Engineer: The target is an acyl carrier protein from Streptomycetaceae, and the binder is a nanobody.
Target sequence: MVDTTDILNTVVAIVEEVLGVAPAEVSAETSFTDDLDVDSLAMVEITVAVEDRFELTIPDDRTAGLRTVGDVVDYLADHRRP
Starting binder sequence: QVQLQESGGGLVQAGGSLRLSCAASGRTDNMRLMAWFRQTPGKEREFVAAIRMSTGFTLYADSVKGRLTISRGNAKNTVSLQMNVLKPDDTAVYYCAARVFLDRRLLSYWGQGTQVTVSS

Here is the predicted structure of the unmutated complex.
Amino acid sequence: MVDTTDILNTVVAIVEEVLGVAPAEVSAETSFTDDLDVDSLAMVEITVAVEDRFELTIPDDRTAGLRTVGDVVDYLADHRRP
Amino acid sequence: QVQLQESGGGLVQAGGSLRLSCAASGRTDNMRLMAWFRQTPGKEREFVAAIRMSTGFTLYADSVKGRLTISRGNAKNTVSLQMNVLKPDDTAVYYCAARVFLDRRLLSYWGQGTQVTVSS
């Protein structure tokens, strides 16, 4: 099993940095739109922070499919550099 | 460590056009997002447009509905805001902003602003 705990913790920290939401309120099941009321600008801000932290580029057509924190974590687990 | 300088503001009649520019200098290596905001007196700063510098993806506020166009400029780390069919409601100070990742922090930098005034 690929260990995604460090990825999740990092993404949660990014969400806290961008949105000010406490890590205890965020889980892999958390929806950016439905649970955190993230608008399009905030979502782009989270995306670029993730790209910088993990040193990758997320294609714009892929970002539309990243609805939950877990979706981001899964993407990163599949595409990150080792 | 990033300095932003806006230019291109001024006075224009309703229906007219202006082109704003913003140039970033300093430590710009990890500049991933540039944006325009605007502010009228007594109100909070309002998002106008943003562009992902890596991909060219653009995002606009509903209020500017295809009238304003953000683009990357010819020089690196520059952006432009083409403003067409201007309305008096577009009167504001327009601020350039950049998001830069530095020391594991996502930092925001702001320009000093440029006034756009649209007369009826």
Numbering is sequential along each chain. Structures and outcomes alike are computed: a prediction model's interface score, not a laboratory assay, labels each mutant. The starting design is the first incumbent, meaning the best design so far. The first mutant changes three residues in the binding loop CDR2: Ala50 to Leu, Ser54 to Arg and Thr55 to Ser. What happens?

Analyst: Together they are predicted to be neutral, so the incumbent stays. Leu50 packs against the target's Leu41 and Val44, where Ala50 hardly reached. Arg54 gains a salt bridge with the target's Asp52, and Ser55 keeps Thr55's hydrogen bond to Asp60. However, the binder's Arg52 loses its hydrogen bond to the backbone of the target's Ile58, which may offset the gains.

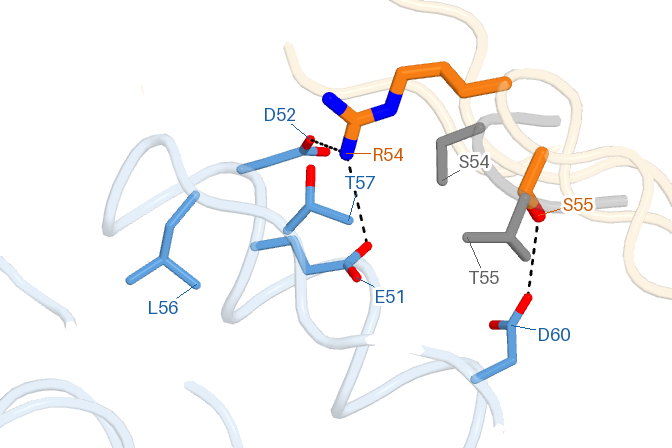
Ser54 to Arg and Thr55 to Ser in the binder, old side chains gray and new ones orange, with the target's Glu51, Asp52, Leu56, Thr57 and Asp60 in blue. Dashes in these pictures mark polar contacts in a single prediction; the description keeps to bonds found in a majority of the models.

Engineer: Next is a single mutation in CDR3, Leu102 to Glu. Does a negative charge matter there?

Analyst: The mutant scores level with the incumbent, which is kept. Neither Leu102 nor Glu102 makes a steady contact with the target, so the side chain probably sits too far out to matter much.

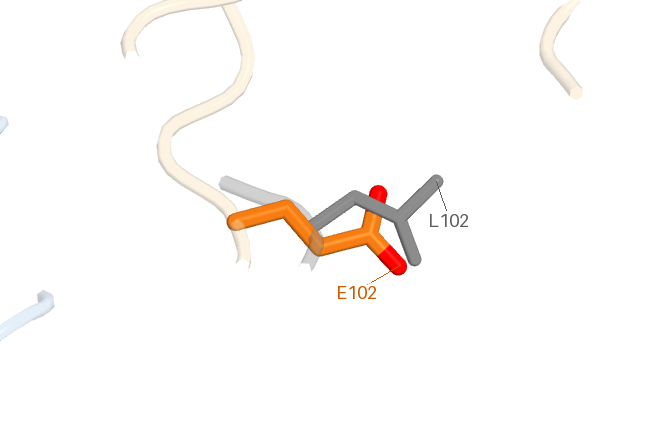
Leu102 to Glu in the binder, with no target residue close enough to be drawn.

Engineer: Now three at once: Arg32 to Lys and Leu33 to Ile in CDR1, plus Arg52 to Lys in CDR2. How does the set fare?

Analyst: This mutant scores above the incumbent and replaces it. Lys32 keeps the salt bridge with the target's Asp52 and the packing on Val48, but gives up Arg32's packing on Glu51 and Asp52. Ile33 still packs on Val44 and Glu45. Lys52 holds both salt bridges, to Glu51 and Asp60, while its packing moves from Val44 to Val48 and the bond to Ile58's backbone goes. Both lysines preserve the positive charge that suits this acidic surface, but the contacts don't show why the set does better, or which mutation deserves credit.

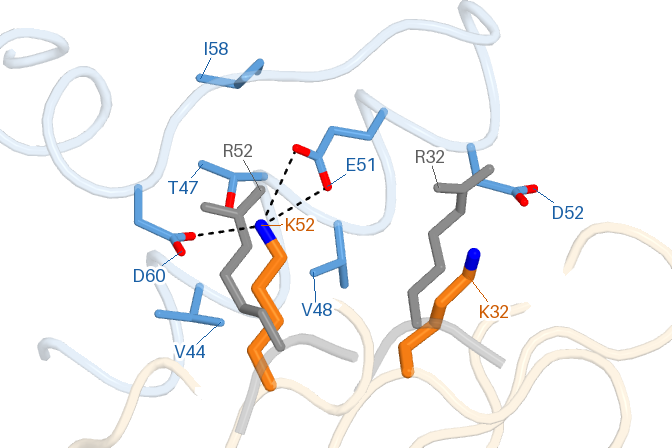
Arg32 to Lys and Arg52 to Lys in the binder, near the target's Val44, Thr47, Val48, Glu51, Asp52, Ile58 and Asp60.

Engineer: With those three carried forward, Phe101 to Ile in CDR3 swaps an aromatic ring for a smaller greasy side chain. What is the effect?

Analyst: It is predicted to stabilize the complex, and Ile101 joins the incumbent. Both side chains pack on the target's Ala49 and Asp52, and the binder's Lys32 even loses its modelled salt bridge with Asp52. The listed contacts therefore don't explain the gain; a less bulky side chain may simply fit better beside small Ala49.

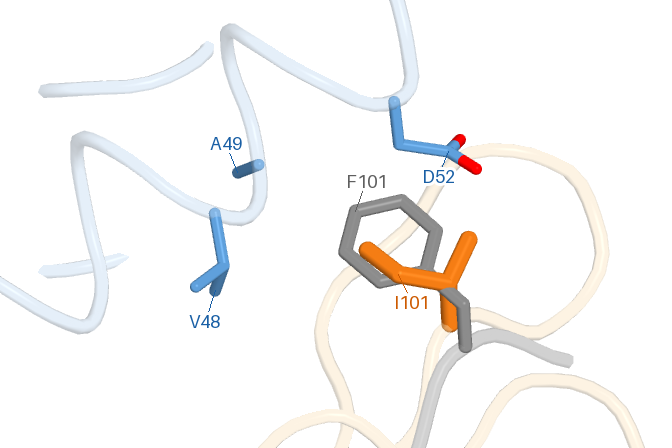
Phe101 to Ile in the binder, near the target's Val48, Ala49 and Asp52.

Engineer: Back to CDR1 for Lys32 to Met and Ile33 to His, combined with Thr55 to Tyr in CDR2. What do they do?

Analyst: The trio is predicted to be strongly deleterious, and the incumbent stands. Before the change, Lys32 packs on the target's Val48, Ile33 packs on Val44, Glu45 and Val48, and Thr55 hydrogen-bonds to Asp60. The model can't place the mutant reliably, so its new contacts can't be read. Losing a positive charge and a greasy side chain may both hurt, but the blame can't be divided.

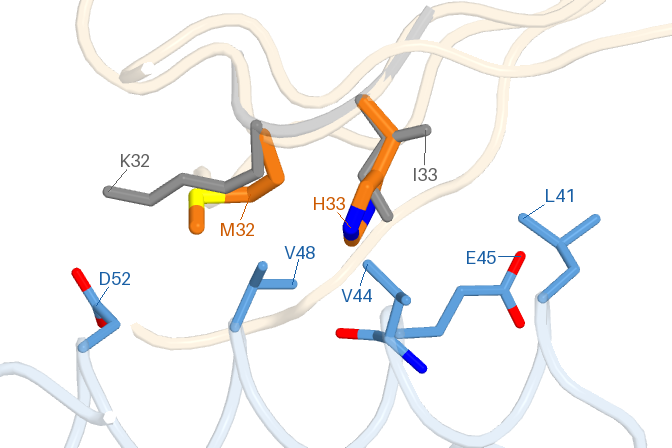
Lys32 to Met and Ile33 to His, laid onto the earlier design's pose, near the target's Leu41, Val44, Glu45, Val48 and Asp52.

Engineer: Then Met31 to Ala in CDR1, Thr55 to Ser in CDR2 and Leu102 to Glu in CDR3. Where does that land?

Analyst: Binding is predicted to be essentially unchanged, so none of the three is adopted. Positions 31 and 102 have no steady target contact before or after. Ser55 retains the hydrogen bond to the target's Asp60, plausibly because it keeps threonine's hydroxyl. The binder's Asn30 does lose a hydrogen bond to Asp52, with no visible penalty overall.

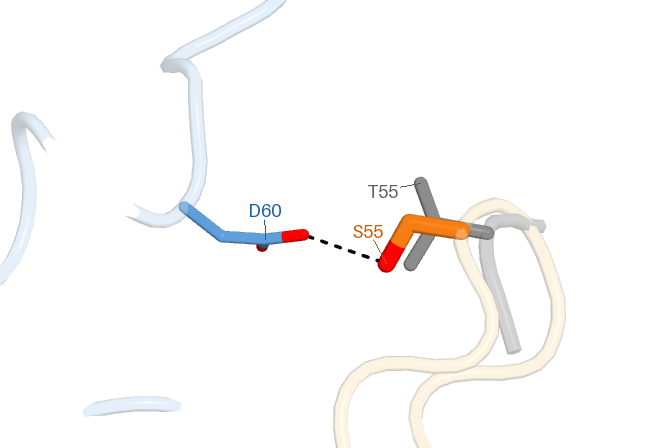
Thr55 to Ser in the binder, near the target's Asp60.

Engineer: What about Leu106 to Ile in CDR3, a change of shape more than of chemistry?

Analyst: It comes out neutral, and Leu106 remains. Leu106 packs on the target's Glu45 and Val48. Ile106 packs instead on Glu17, Val18 and Ala49, and its backbone hydrogen-bonds to Glu17. One set of contacts seems to make up for the other.

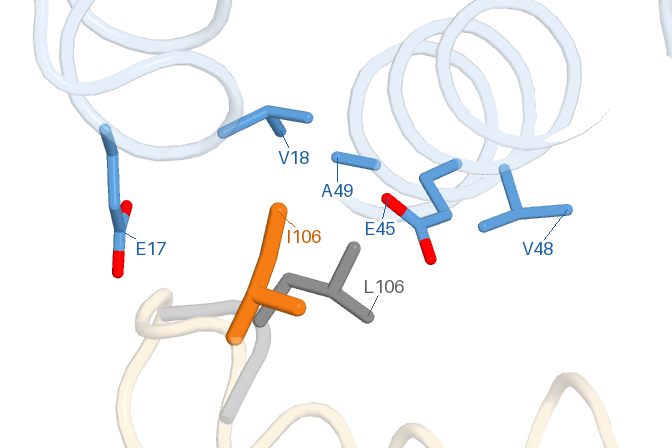
Leu106 to Ile in the binder, near the target's Glu17, Val18, Glu45, Val48 and Ala49.

Engineer: The next mutant joins Asn30 to Tyr and Ile33 to Ala in CDR1 with Leu106 to Tyr in CDR3. Better or worse?

Analyst: Far worse: the modelled interaction weakens sharply, and the incumbent is retained. Tyr30 loses Asn30's hydrogen bond to the target's Asp52, and Ala33 loses all of Ile33's packing on Val44, Glu45 and Val48. Tyr106 finds packing on Glu17, Val18 and Ala49, and Lys32 regains its salt bridge with Asp52, yet neither rescues the score. Alanine is probably too small to fill position 33, though the three effects aren't separated.

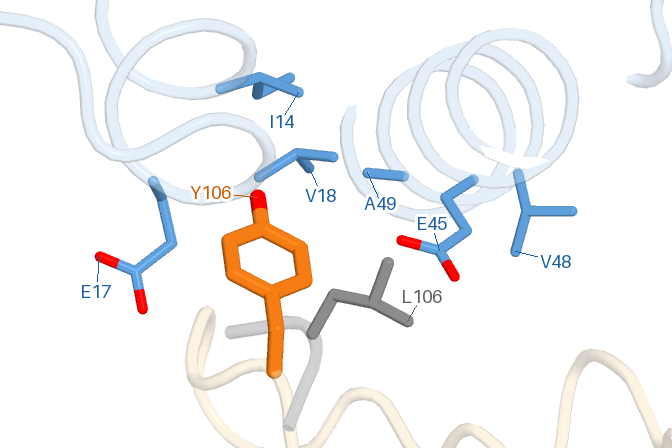
Leu106 to Tyr in the binder, near the target's Ile14, Glu17, Val18, Glu45, Val48 and Ala49.

Engineer: Asp103 to Gly, also in CDR3, removes a side chain and its negative charge. Does the complex notice?

Analyst: It is predicted to be beneficial, and Gly103 is carried forward. Asp103 has no steady target contact, and Gly103 only grazes the target's Asp52. Nearby, Leu106 gains a backbone hydrogen bond to Glu17 while losing its packing on Val48. Removing a negative charge near an acidic surface may ease repulsion.

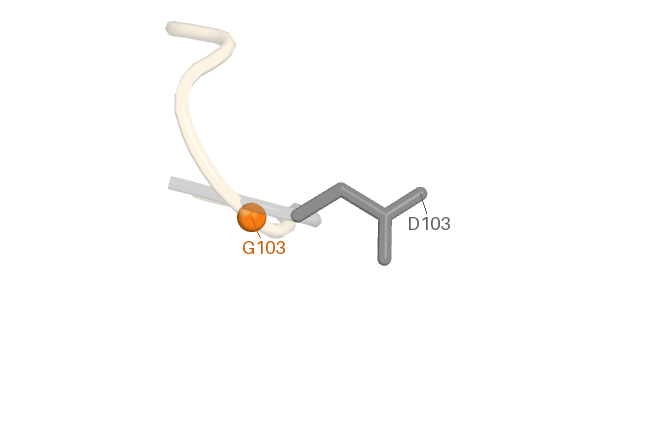
Asp103 to Gly in the binder, with no target residue close enough to be drawn.

Engineer: If the surface is acidic, how does Ile101 to Arg do?

Analyst: It is predicted to destabilize the complex severely, so Ile101 stays. Arg101 still packs on the target's Ala49 and Asp52 and adds salt bridges with Glu17 and Asp52, while Asn30 loses its hydrogen bond to Asp52. A long, charged side chain seems a poor substitute for a compact greasy one here, even with acids in reach.

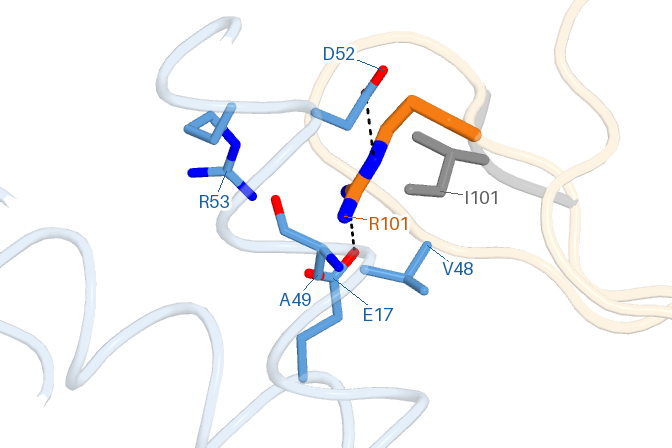
Ile101 to Arg in the binder, near the target's Glu17, Val48, Ala49, Asp52 and Arg53.

Engineer: In CDR2, Phe57 to Ser trades an aromatic ring for a small polar group. What follows?

Analyst: The mutant scores below the incumbent and is dropped. Phe57 packs on the target's Asp60; Ser57 hydrogen-bonds to it instead. Elsewhere, Thr55 stops packing on Asp60 and Leu59 on Val44. The new bond probably doesn't repay the lost bulk.

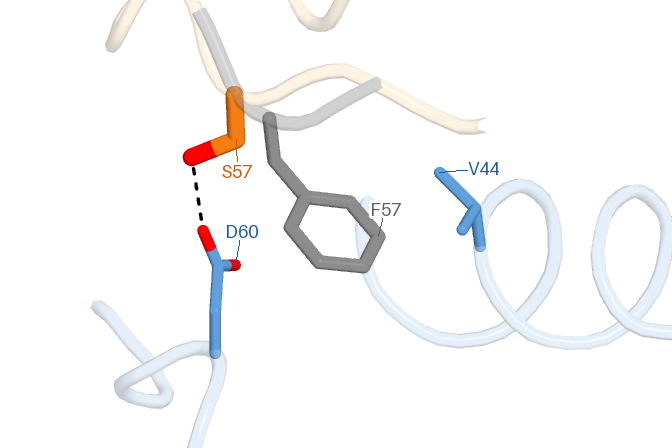
Phe57 to Ser in the binder, near the target's Val44 and Asp60.

Engineer: And Lys52 to Ile, also in CDR2?

Analyst: Binding is predicted to diminish greatly, and Lys52 is kept. Ile52 still packs on the target's Val48 but can't form the salt bridges to Glu51 and Asp60. The pose shifts, and hydrogen bonds from Asn30 to Asp52 and from Thr55 to Asp60 vanish, as does Phe47's packing on Leu41. Loss of the positive charge is the likely cause.

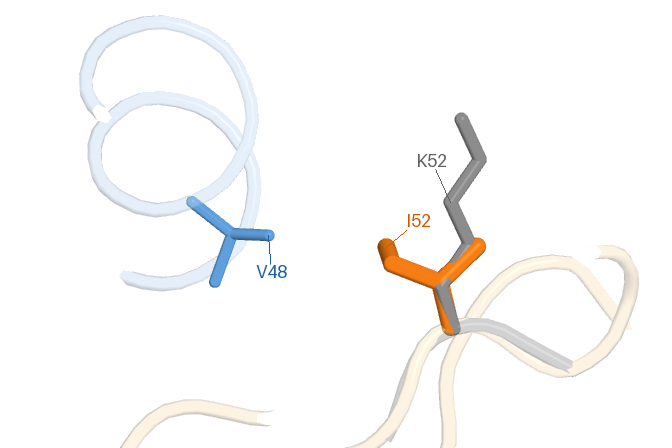
Lys52 to Ile, with the old binder laid onto the new pose, near the target's Val48.

Engineer: Another triple: Asn30 to His and Ile33 to Leu in CDR1, with Arg105 to Leu in CDR3. The outcome?

Analyst: Strongly deleterious, by prediction, so the incumbent holds. His30 drops the hydrogen bond to the target's Asp52, Leu33 packs on Val44 alone, and Leu105 can't replace Arg105's salt bridge with Glu17. Losing that charge pairing may weigh heavily, but the mutant doesn't isolate it.

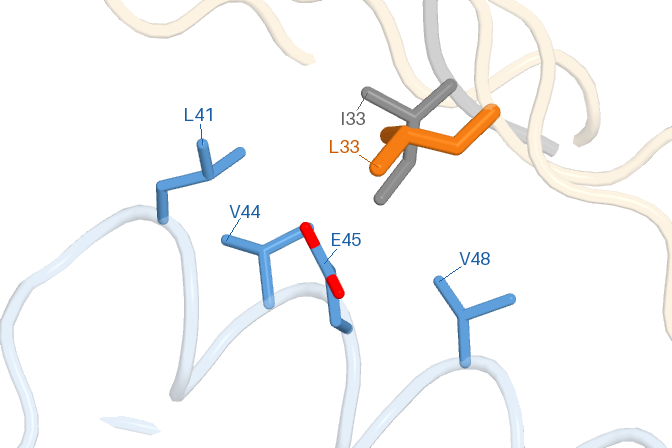
Ile33 to Leu in the binder, near the target's Leu41, Val44, Glu45 and Val48.

Engineer: Position 101 again, this time Ile101 to Ala. Is a smaller greasy side chain enough?

Analyst: No, the modelled interaction gets weaker, and Ile101 remains. Ala101 packs on the target's Asp52 but no longer on Ala49. Leu106 swaps its backbone bond to Glu17 for packing on Val48, and Arg104 loses its packing on the target's Arg53. Alanine is likely too small to fill the space.

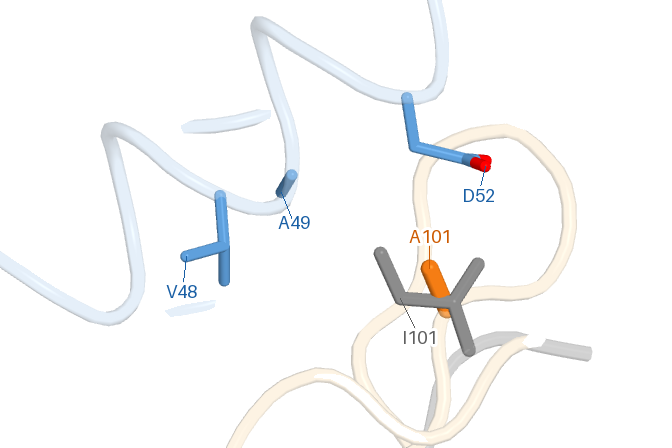
Ile101 to Ala in the binder, near the target's Val48, Ala49 and Asp52.

Engineer: Lys32 to Thr in CDR1 tests that position alone. What changes?

Analyst: It is predicted to destabilize the complex, and Lys32 stays. Lys32 packs on the target's Val48 and pairs with Asp52; Thr32 has only a hydrogen bond to Glu45, in a different pose. An uncharged side chain probably can't replace lysine's attraction to the acids.

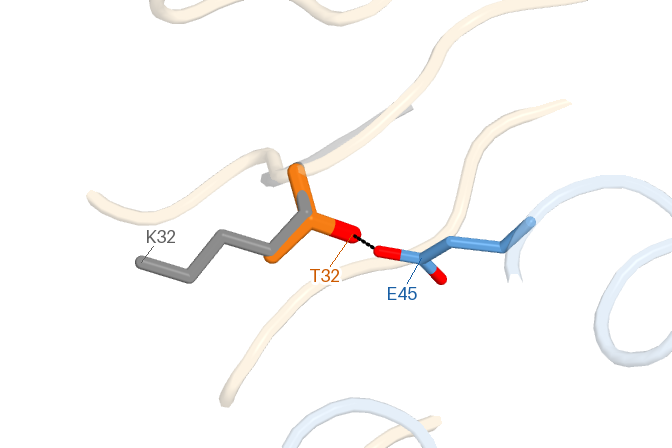
Lys32 to Thr, with the old binder laid onto the new pose, near the target's Glu45.

Engineer: Last, Ile33 to Leu in CDR1 with Thr55 to Ser and Phe57 to Trp in CDR2. How do they score?

Analyst: Far below the incumbent, which is unchanged. Leu33 packs on the target's Glu45 and Val48 but not Val44. Ser55 hydrogen-bonds to Asp52 rather than Asp60, and Trp57 moves from Asp60 to Glu51, Asp52 and Glu55. The larger ring may not fit Phe57's place, though the mutations aren't tested apart.

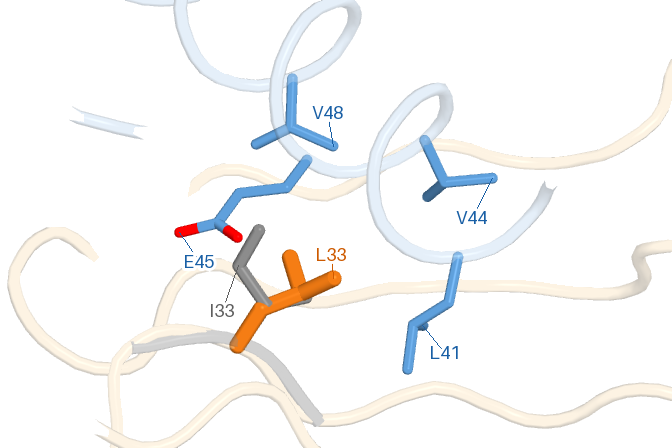
Ile33 to Leu, with the old binder laid onto the new pose, near the target's Leu41, Val44, Glu45 and Val48.

Engineer: So which design finishes best?

Analyst: The incumbent with Lys32, Ile33, Lys52, Ile101 and Gly103, which is predicted to bind far better than the start.
Final binder sequence: QVQLQESGGGLVQAGGSLRLSCAASGRTDNMKIMAWFRQTPGKEREFVAAIKMSTGFTLYADSVKGRLTISRGNAKNTVSLQMNVLKPDDTAVYYCAARVILGRRLLSYWGQGTQVTVSS

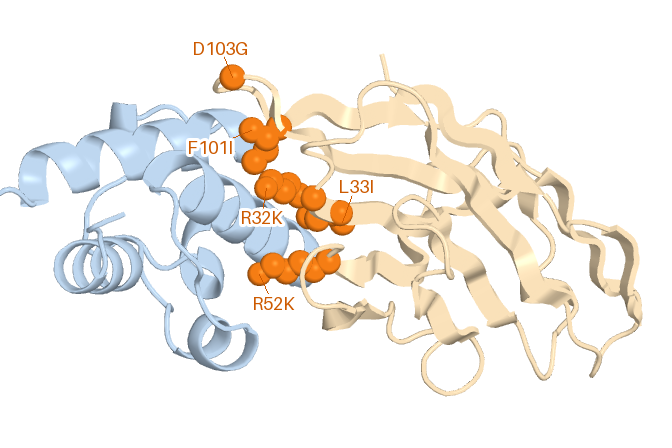
The whole final complex, target pale blue and binder pale orange, with the side chains that differ from the start as orange spheres.

Engineer: What does this target want from a binder?

Analyst: The predictions favor positive charge facing its acids. Position 52 needs lysine or arginine for Glu51 and Asp60, and position 32 is best kept positive for Asp52. Arg99 and Arg105 pair with Glu45 and Glu17, but 99 is untested and 105 changed only in company.

Between the charges, the predictions favor greasy side chains that fit. Position 101 prefers isoleucine to phenylalanine, alanine or arginine. Isoleucine also serves at 33, where every later replacement came in a losing combination. Phe57 outscores serine, while tryptophan's own effect is unclear. At 106, leucine and isoleucine score alike.

Thr55 and serine both appear in neutral mutants, so a small hydroxyl side chain seems sufficient there. Positions 31 and 102 look tolerant. What to avoid is losing the positive charge at 32 or 52, or putting arginine at 101 just because acids are near. Glycine is favored over aspartate at 103, perhaps because it spares the target's acids another negative neighbor.